The target was the N-terminal Ras-GEF domain of *Dictyostelium discoideum* Ras guanine nucleotide exchange factor I: LGPQVKAASLNKLVILLTPENNHDLEYTKTFLLMYQSFTTPEILLQKLIQRYHVPQKAGQSVAEWRQRSTHIQLRVLNVLKTWIKDYFSDFSEKLILAIKSLLESMRQTGNMSYAKVISDALNSGL

The starting binder was an antibody Fv, numbered sequentially along each chain: VH: QVQLVQSGAEVKKPGASVKVSCKAFGYTFTNYLIHWVRQAPGQGLEWVGWILPAGNVANYAQKFQGRVTMTRDTSISTAYMELSRLRSDDTAVYYCARANPKDRALAIWGQGTMVTVSS VL: DIQMTQSPSSVSASVGDRVTIACRASESVLSFLNWYQQRPGKAPQLLIYAASSLQSGVPSRFSGSGSGTDFTLTINSLQPEDFATYYCQQSATMTYTFGGGTKLEIK

Folding the sequences together gives this model.
């Protein structure tokens, strides 16, 4: 029960951070200020990357899945941009490499504008 | 001055529920986790769980899963812990505490709320 | 959950003595180990965070050491106000656990 409950609670926090619909900018700022109270930068990035790769649900058309994915991916981008721009000291060299790997994934799937948002944020922090 | 002020002592019968409140002063309530820790008479400290007030999301110790619910009202900077299906071994002082970011230490404690469960 | 084993469960000592209290975690908690003091009838108070960092306002006779699984709280030159119960607590995971406590009594 303990590990499953812990994982579900953190997953819920990440879903609240990257909602399909309503976007709460104040929640994002508060979360990034205090998330190290219950997790680490390494784990948060893992959860954000997982959230970015939205699975297609059974019975969901490609068009429905793509629209849902776009909304969630834009939320993940906003969180990453804010985190890199305003909390850059949270990022180790290992984490920066993980973000660059995500950038390459974005480019390979045709999401060049997403990659630009993140690379611009990285360049301004460096 | 940062402080946490808890509701008063409660006496309950087995099978009932109790809801303890913890009002925060002197800081931005939604920026910090609130933890709940209990201590039975003559016993050690036992972690019950935490709540993230900004998201109204909580995490509980396995022992309390299914019996405890942590909530909050951000308009009055107050966290709550409700414990249901009370037993005599739930008799304890219940503390709320604010965790520091990053080091996660419990630096600010409420005064405690005695909950007595007796027939 | 990470088990925290604290020893001894009690210790008798005199003012001026040096006391060492041990805390062992069942798996590594890195440096996410905190120490608390609790006087009878009072809420706990934070002494040491991050294994070895002294909380503001805590006298320098208190010190913490260790990392991973084995940790120590040391009190040099005990004072009358130090007779209390001491708890270690891990904050490495989303579920915290406390040690069983060590009661420090006047000899």
């Amino acid at each position: 029960l303990g590990p499953q409950v812990k994982a579900a609670s953190l997953n819920k926090l990440v879903i609240l951070l990257t909602p399909e619909n309503n976007h709460d900018l104040e929640y994002t700022k508060t979360f990034l200020l205090m998330y190290q109270s219950f997790t680490t930068p390494e784990i948060l990035l893992q959860k954000l990357i997982q959230r970015y790769h939205v699975p297609q649900k059974a019975g969901q058309s490609v068009a429905e899945w793509r629209q849902r994915s776009t909304h969630i991916q834009l939320r993940v981008l906003n969180v990453l941009k804010t985190w890199i721009k305003d909390y850059f000291s949270d990022f180790s060299e290992k984490l920066i490499l993980a973000i660059k790997s995500l950038l390459e994934s974005m480019r390979q799937t045709g999401n060049m504008s997403y990659a630009k948002v993140i690379s611009d944020a990285l360049n301004s922090g460096l | 001055q940062v402080q946490l002020v808890q509701s008063g002592a409660e006496v309950k019968k087995p099978g009932a529920s109790v809801k303890v409140s913890c009002k925060a002063f002197g800081y931005t309530f939604t920026n910090y986790l609130i933890h709940w820790v209990r201590q039975a008479p003559g016993q050690g400290l036992e972690w019950v769980g935490w709540i993230l007030p900004a998201g109204n999301v909580a995490n509980y110790a396995q022992k309390f899963q299914g019996r405890v619910t942590m909530t909050r009202d951000t308009s009055i900077s107050t966290a709550y812990m409700e414990l249901s299906r009370l037993r005599s071994d739930d008799t304890a002082v219940y503390y709320c505490a604010r965790a520091n970011p990053k080091d996660r230490a419990l630096a600010i404690w409420g005064q405690g709320t005695m909950v007595t469960v007796s027939s | 959950d990470i088990q925290m084993t604290q020893s001894p469960s009690s210790v008798s000592a005199s003012v001026g003595d040096r006391v060492t209290i041990a805390c062992r975690a069942s798996e590594s908690v890195l440096s996410f180990l905190n120490w608390y003091q609790q006087r009878p009838g009072k809420a706990p108070q934070l002494l040491i965070y991050a294994a070895s960092s002294l909380q503001s306002g805590v006298p320098s006779r208190f010190s913490g050491s260790g990392s991973g699984t084995d940790f120590t709280l040391t009190i040099n030159s005990l004072q009358p106000e130090d007779f209390a119960t001491y708890y270690c607590q891990q904050s490495a995971t989303m579920t915290y656990t406390f040690g069983g406590g060590t009661k420090l009594e006047i000899k």

The site on the target combined a largely hydrophobic helical surface, including Leu10, Leu13, Tyr27, Thr30, Phe31, Leu33, Met34, Gln36 and Ser37, with loops at Pro3–Ser9 and Phe38–Thr40. All structures and binding effects were computed rather than measured.

The starting design, the first incumbent, could not be placed reliably on the target, so its residues had no assignable contacts. The first variant carried heavy-chain Pro101Tyr in CDR-H3. Against the target, it made for an equally poor predicted binder.

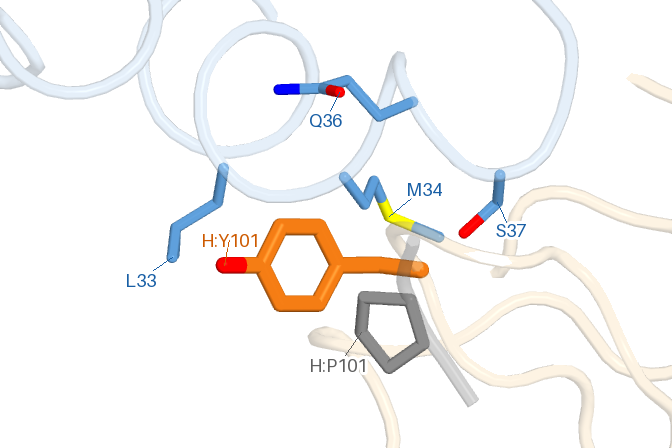
Heavy-chain Pro101Tyr, with the old side chain gray, the new one orange, and target Leu33, Met34, Gln36 and Ser37 blue. Only one of the repeated predictions is pictured each time, with dashes for its possible hydrogen bonds; some don't hold up in repeat predictions, and the text doesn't count them.

Heavy-chain Trp50Tyr/Leu52Phe/Asn59Trp enriched CDR-H2 in aromatic rings. Following these edits, modelled binding remained just as poor.

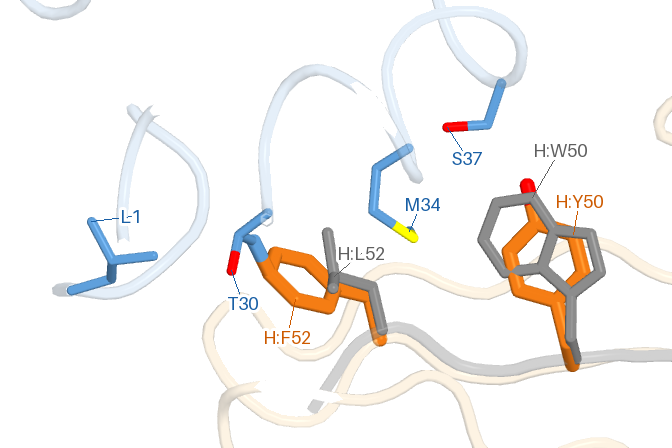
Heavy-chain Trp50Tyr/Leu52Phe near target Leu1, Thr30, Met34 and Ser37, with the old binder superposed on the new pose.

Heavy-chain Asn31Val/Lys102Tyr replaced an amide in CDR-H1 and a charge in CDR-H3 with less polar groups. The pair was predicted to be neutral for binding.

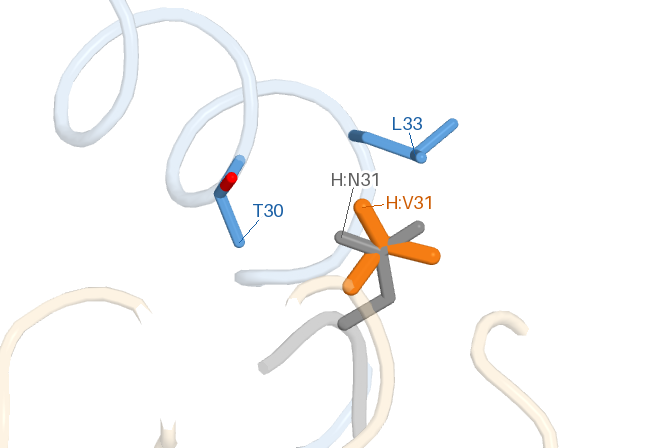
Heavy-chain Asn31Val beside target Thr30 and Leu33.

Heavy-chain Asn31Ser/Lys102Phe put a small hydroxyl and a phenyl ring at the same positions. The computed complex stayed as weak as before.

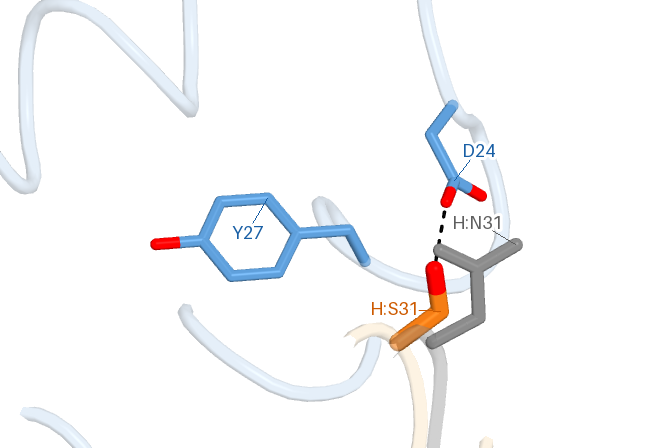
Heavy-chain Asn31Ser near target Asp24 and Tyr27, with the old binder superposed.

Heavy-chain Leu33Asp added an acid to CDR-H1, alongside light-chain Thr95Ser/Tyr96Trp in CDR-L3. Together they made for an unchanged binder in the prediction.

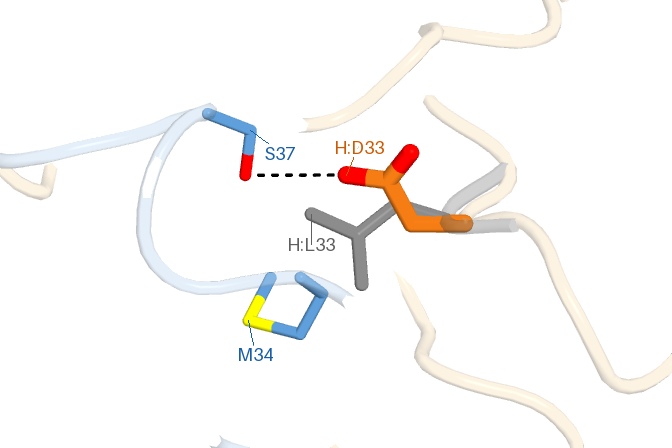
Heavy-chain Leu33Asp near target Met34 and Ser37, with the old binder superposed.

Heavy-chain Ala58Tyr/Lys102Gln added bulk to CDR-H2 and removed a charge from CDR-H3. Following these edits, expected binding was no different.

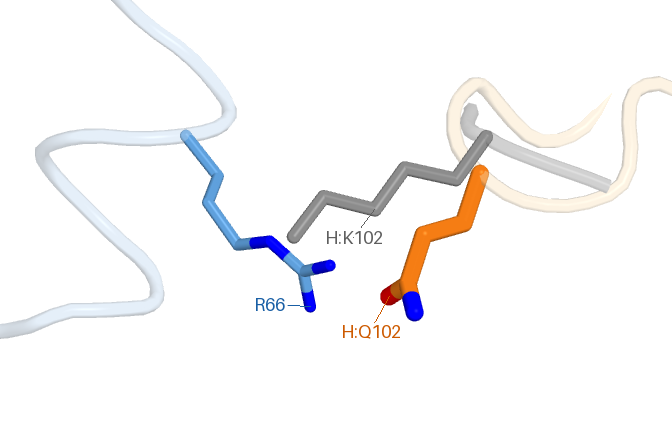
Heavy-chain Lys102Gln near target Arg66, with the old binder superposed.

Light-chain Leu30Gly removed a side chain from CDR-L1. It was neutral for predicted binding.

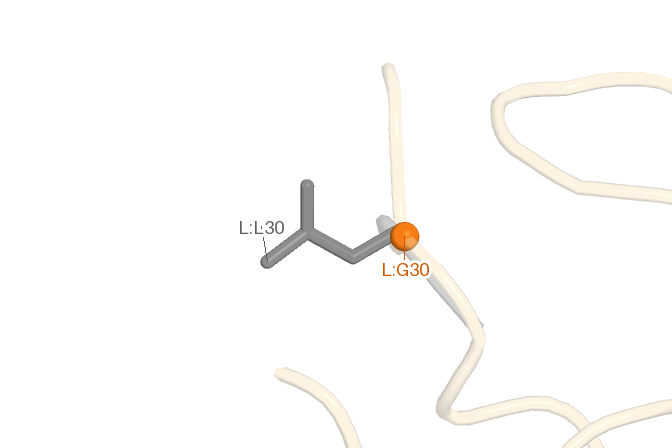
Light-chain Leu30Gly, with no target residue near enough to draw.

Heavy-chain Asn59Pro/Pro101Thr/Arg104Leu put a proline into CDR-H2 and took a proline and a charge from CDR-H3. The modelled complex stayed equally poor. Like the preceding variants, it lacked a dependable pose from which to infer a reason, and the starting design remained the incumbent.

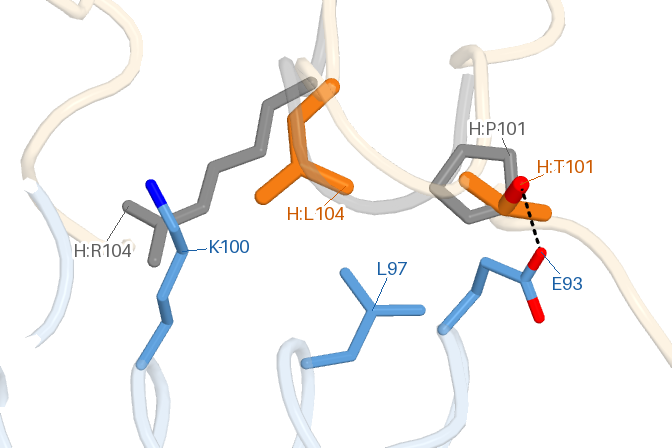
Heavy-chain Pro101Thr/Arg104Leu near target Glu93, Leu97 and Lys100, with the old binder superposed.

Heavy-chain Gly55Lys gave a bare CDR-H2 position a long, positively charged side chain. Against the target, it made for a far better predicted binder and became the incumbent. A defined pose emerged, with the lysine forming a salt bridge to target Asp24 and lying against Tyr27. Its charge, its hydrocarbon stem or both probably gave the loop an anchor that glycine could not supply.

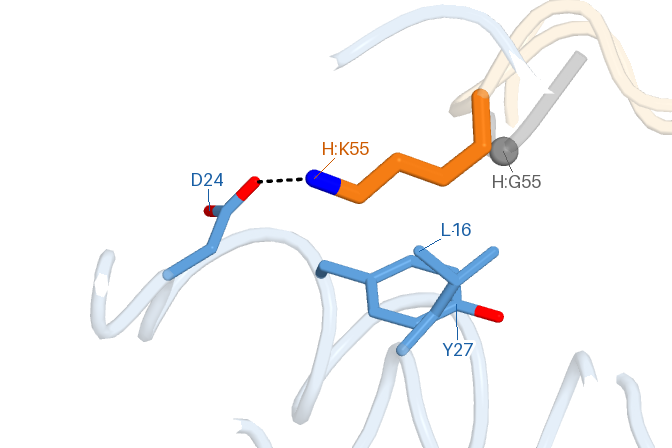
Heavy-chain Gly55Lys with target Leu16, Asp24 and Tyr27.

Heavy-chain Thr30Gln/Lys55Ile replaced that lysine and a CDR-H1 threonine that grazed target Thr30. Following these edits, the complex showed impaired predicted binding, and both were dropped. The isoleucine met target Tyr27 and Thr30 without the salt bridge, while the glutamine found no lasting partner. The pose shifted: heavy-chain Asn56 gained hydrogen bonds to the target's N-terminal backbone, but heavy-chain Pro101 lost those to target Ser37. The losses may have outweighed the gains, though neither edit could be blamed alone.

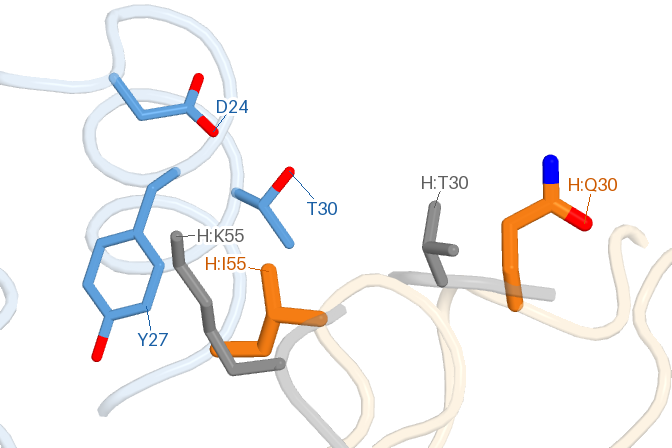
Heavy-chain Thr30Gln/Lys55Ile with target Asp24, Tyr27 and Thr30.

Heavy-chain Leu52Ile came with light-chain Thr95Ser/Tyr96Trp. The leucine had touched target Tyr27 and Met34, the threonine had no steady contact, and the tyrosine brushed target Ser37. The combination was roughly neutral for computed binding and was not kept. The isoleucine contacted target Leu13, Met34 and Phe38, while both light-chain positions stayed peripheral, suggesting an even trade of hydrophobic contacts.

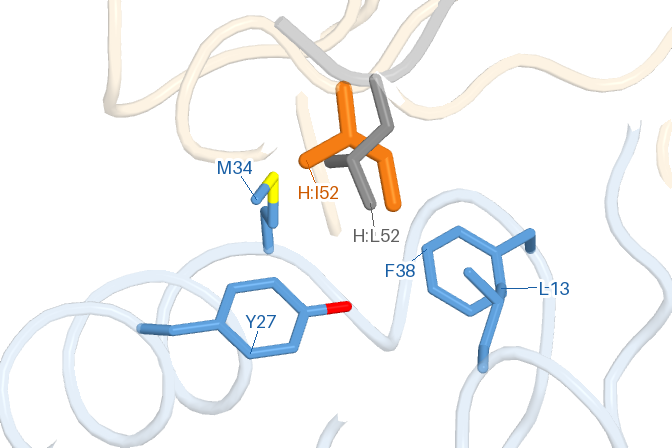
Heavy-chain Leu52Ile among target Leu13, Tyr27, Met34 and Phe38.

Heavy-chain Asn31Lys/Lys55Leu/Pro101Arg changed the asparagine resting on target Leu33, the lysine at target Asp24 and Tyr27, and the proline whose backbone bonded to target Ser37. Owing to these edits, the modelled complex strengthened slightly, and all three were carried forward. In a shifted pose, the new lysine still touched target Leu33, the leucine covered Tyr27 and Thr30, and the arginine kept the Ser37 bonds while reaching Met34. Added nonpolar contact may have offset the lost salt bridge, but no single edit could be credited.

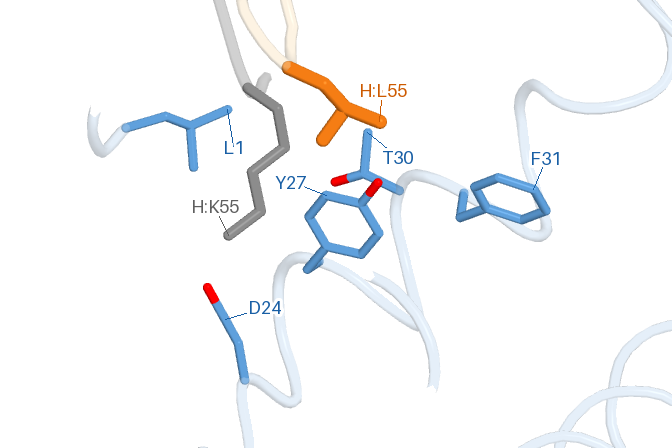
Heavy-chain Lys55Leu with target Asp24, Tyr27, Thr30 and Phe31.

Heavy-chain Leu55His substituted an imidazole for the leucine lying on target Tyr27 and Thr30. The edit was unfavorable for predicted binding and was discarded. Histidine touched target Leu13, Tyr27 and Phe31, but the binder moved, parting heavy-chain Arg104 from its packing against target Thr39 and light-chain Met94 from target Leu10. A flat, polar ring probably suited this hydrophobic patch less well than an aliphatic group.

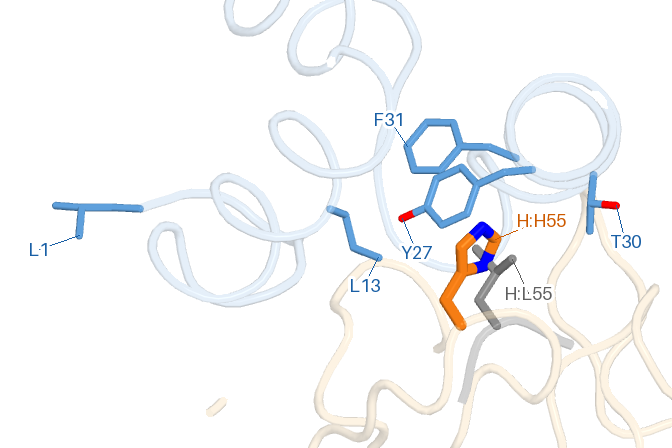
Heavy-chain Leu55His with target Leu13, Tyr27, Thr30 and Phe31.

Heavy-chain Asn56Tyr altered a CDR-H2 residue that touched target Gln4 and shared a backbone hydrogen bond with Val5. Against the target, it made for an essentially unchanged binder in the model, and the incumbent stood. The pose moved, and tyrosine gave up both contacts to lean on target Pro3. New packing here and elsewhere apparently only balanced the losses.

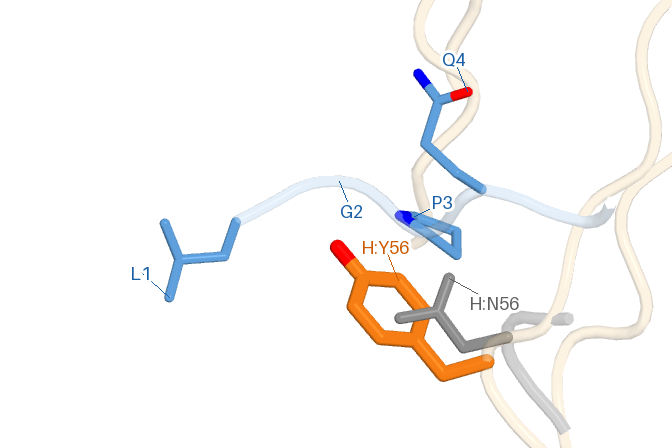
Heavy-chain Asn56Tyr beside target Leu1 through Gln4.

Heavy-chain Asn56Leu replaced the same asparagine, while light-chain Tyr96Asn removed the ring that skimmed target Ser37. Following these edits, the complex showed improved predicted binding, and the variant became the incumbent. The leucine packed against target Pro3 and Val5 and paired its backbone with Lys6; light-chain Asn96 made no stable contact. Heavy-chain Ala58 and Asn59 gained hydrogen bonds to the backbone of target Lys6 and Ala8, respectively, and heavy-chain Ile51 reached target Val5. Leucine plausibly helped seat CDR-H2 along the target loop like a neighboring strand, although its effect was not isolated.

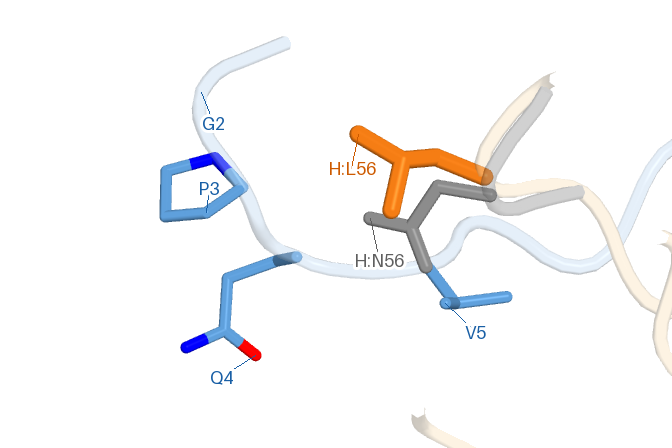
Heavy-chain Asn56Leu beside target Gly2 through Val5.

Heavy-chain Arg101Tyr replaced the arginine that touched target Met34 and bonded through its backbone to Ser37. It was about neutral for expected binding and was not adopted. Tyrosine hydrogen-bonded to the backbone of target Leu33 and contacted Met34, Gln36 and Ser37, seemingly compensating for the lost Ser37 bonds.

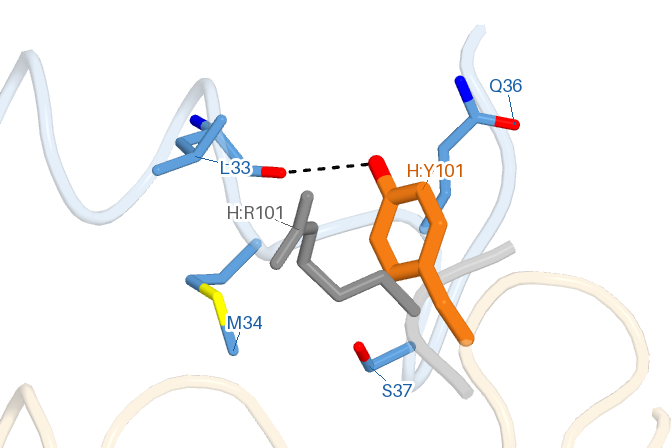
Heavy-chain Arg101Tyr with target Leu33, Met34, Gln36 and Ser37.

Heavy-chain Asn59Tyr/Arg101Tyr repeated that edit and also replaced the asparagine bonded to the backbone of target Ala8. The computed complex stayed much as before, so the incumbent remained. Heavy-chain Tyr59 rested on target Ala8, and heavy-chain Tyr101 again bonded to target Leu33. Heavy-chain Ala58 lost its backbone pairing, for which new CDR-H2 packing against target Gln4 and Lys6 may have compensated.

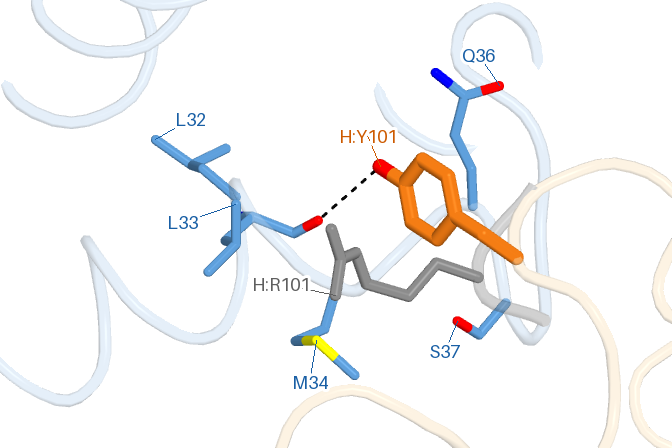
Heavy-chain Arg101Tyr with target Leu32, Leu33, Met34, Gln36 and Ser37.

Heavy-chain Leu55Lys restored lysine where leucine now touched target Tyr27, Thr30 and Phe31. Against the target, it made for a worse predicted binder and was rejected. Lysine regained the salt bridge to target Asp24 and kept Tyr27, but left Thr30 and Phe31. Neighboring heavy-chain Leu56 lost its hold on target Pro3 and Lys6. In this background, hydrophobic packing and the seating of the loop appeared to be worth more than the charge pair.

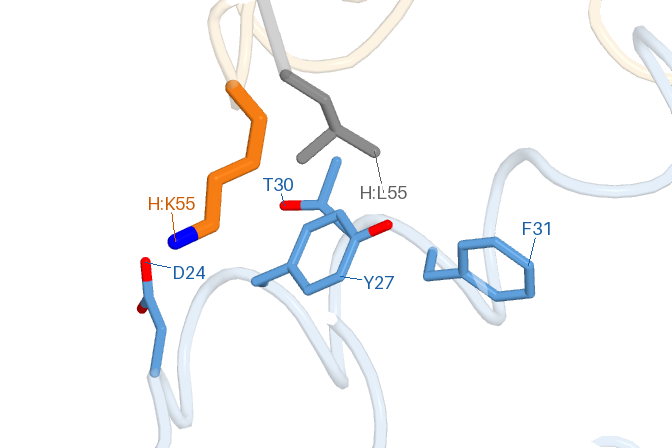
Heavy-chain Leu55Lys with target Asp24, Tyr27, Thr30 and Phe31.

Heavy-chain Leu55Ile exchanged the same leucine for its β-branched isomer. Following this edit, modelled binding was about unchanged, and leucine was retained. Isoleucine kept target Tyr27 and Thr30 and traded Phe31 for Leu1. Some backbone hydrogen bonds were lost elsewhere, but aliphatic cover of this patch apparently sufficed.

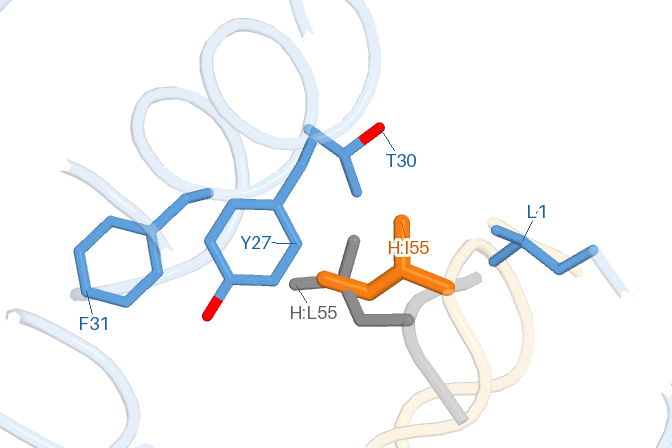
Heavy-chain Leu55Ile with target Leu1, Tyr27, Thr30 and Phe31.

The best design carried heavy-chain Asn31Lys/Gly55Leu/Asn56Leu/Pro101Arg and light-chain Tyr96Asn. It was predicted to bind far better than the start, with moderate confidence in its interface.

Its sequence was: VH: QVQLVQSGAEVKKPGASVKVSCKAFGYTFTKYLIHWVRQAPGQGLEWVGWILPALLVANYAQKFQGRVTMTRDTSISTAYMELSRLRSDDTAVYYCARANRKDRALAIWGQGTMVTVSS VL: DIQMTQSPSSVSASVGDRVTIACRASESVLSFLNWYQQRPGKAPQLLIYAASSLQSGVPSRFSGSGSGTDFTLTINSLQPEDFATYYCQQSATMTNTFGGGTKLEIK

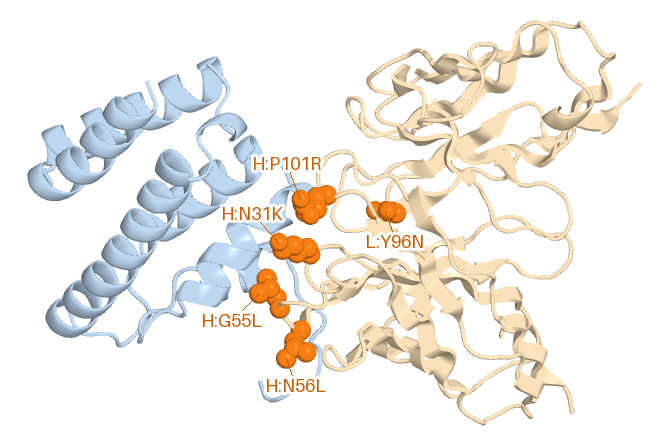
The final complex, with the target pale blue, the binder pale orange and side chains that differ from the start as orange spheres.

The predictions favored an interface carried mainly by CDR-H2 and CDR-H3. Heavy-chain position 55 did best with leucine or isoleucine against target Tyr27 and Thr30. Lysine there far surpassed glycine, but lysine and histidine both fell short of leucine. At heavy-chain position 56, the favored design placed leucine on target Pro3 and Val5, with the adjoining backbone bonded to target Lys6 and Ala8. That gain came together with light-chain Tyr96Asn, whereas heavy-chain Asn56Tyr brought none.

Heavy-chain position 101 accepted arginine or tyrosine, both large enough to reach target Met34, while heavy-chain Arg104 bonded to the backbone of target Gln36 and Thr39. Hydrophobic heavy-chain Trp50, Leu52 and Val57 and light-chain Met94 covered target Leu10, Leu13, Met34 and Phe38. The models gave no reward for simply adding aromatic bulk, and they argued against leaving heavy-chain position 55 bare or trading its aliphatic packing for a polar ring or a salt bridge.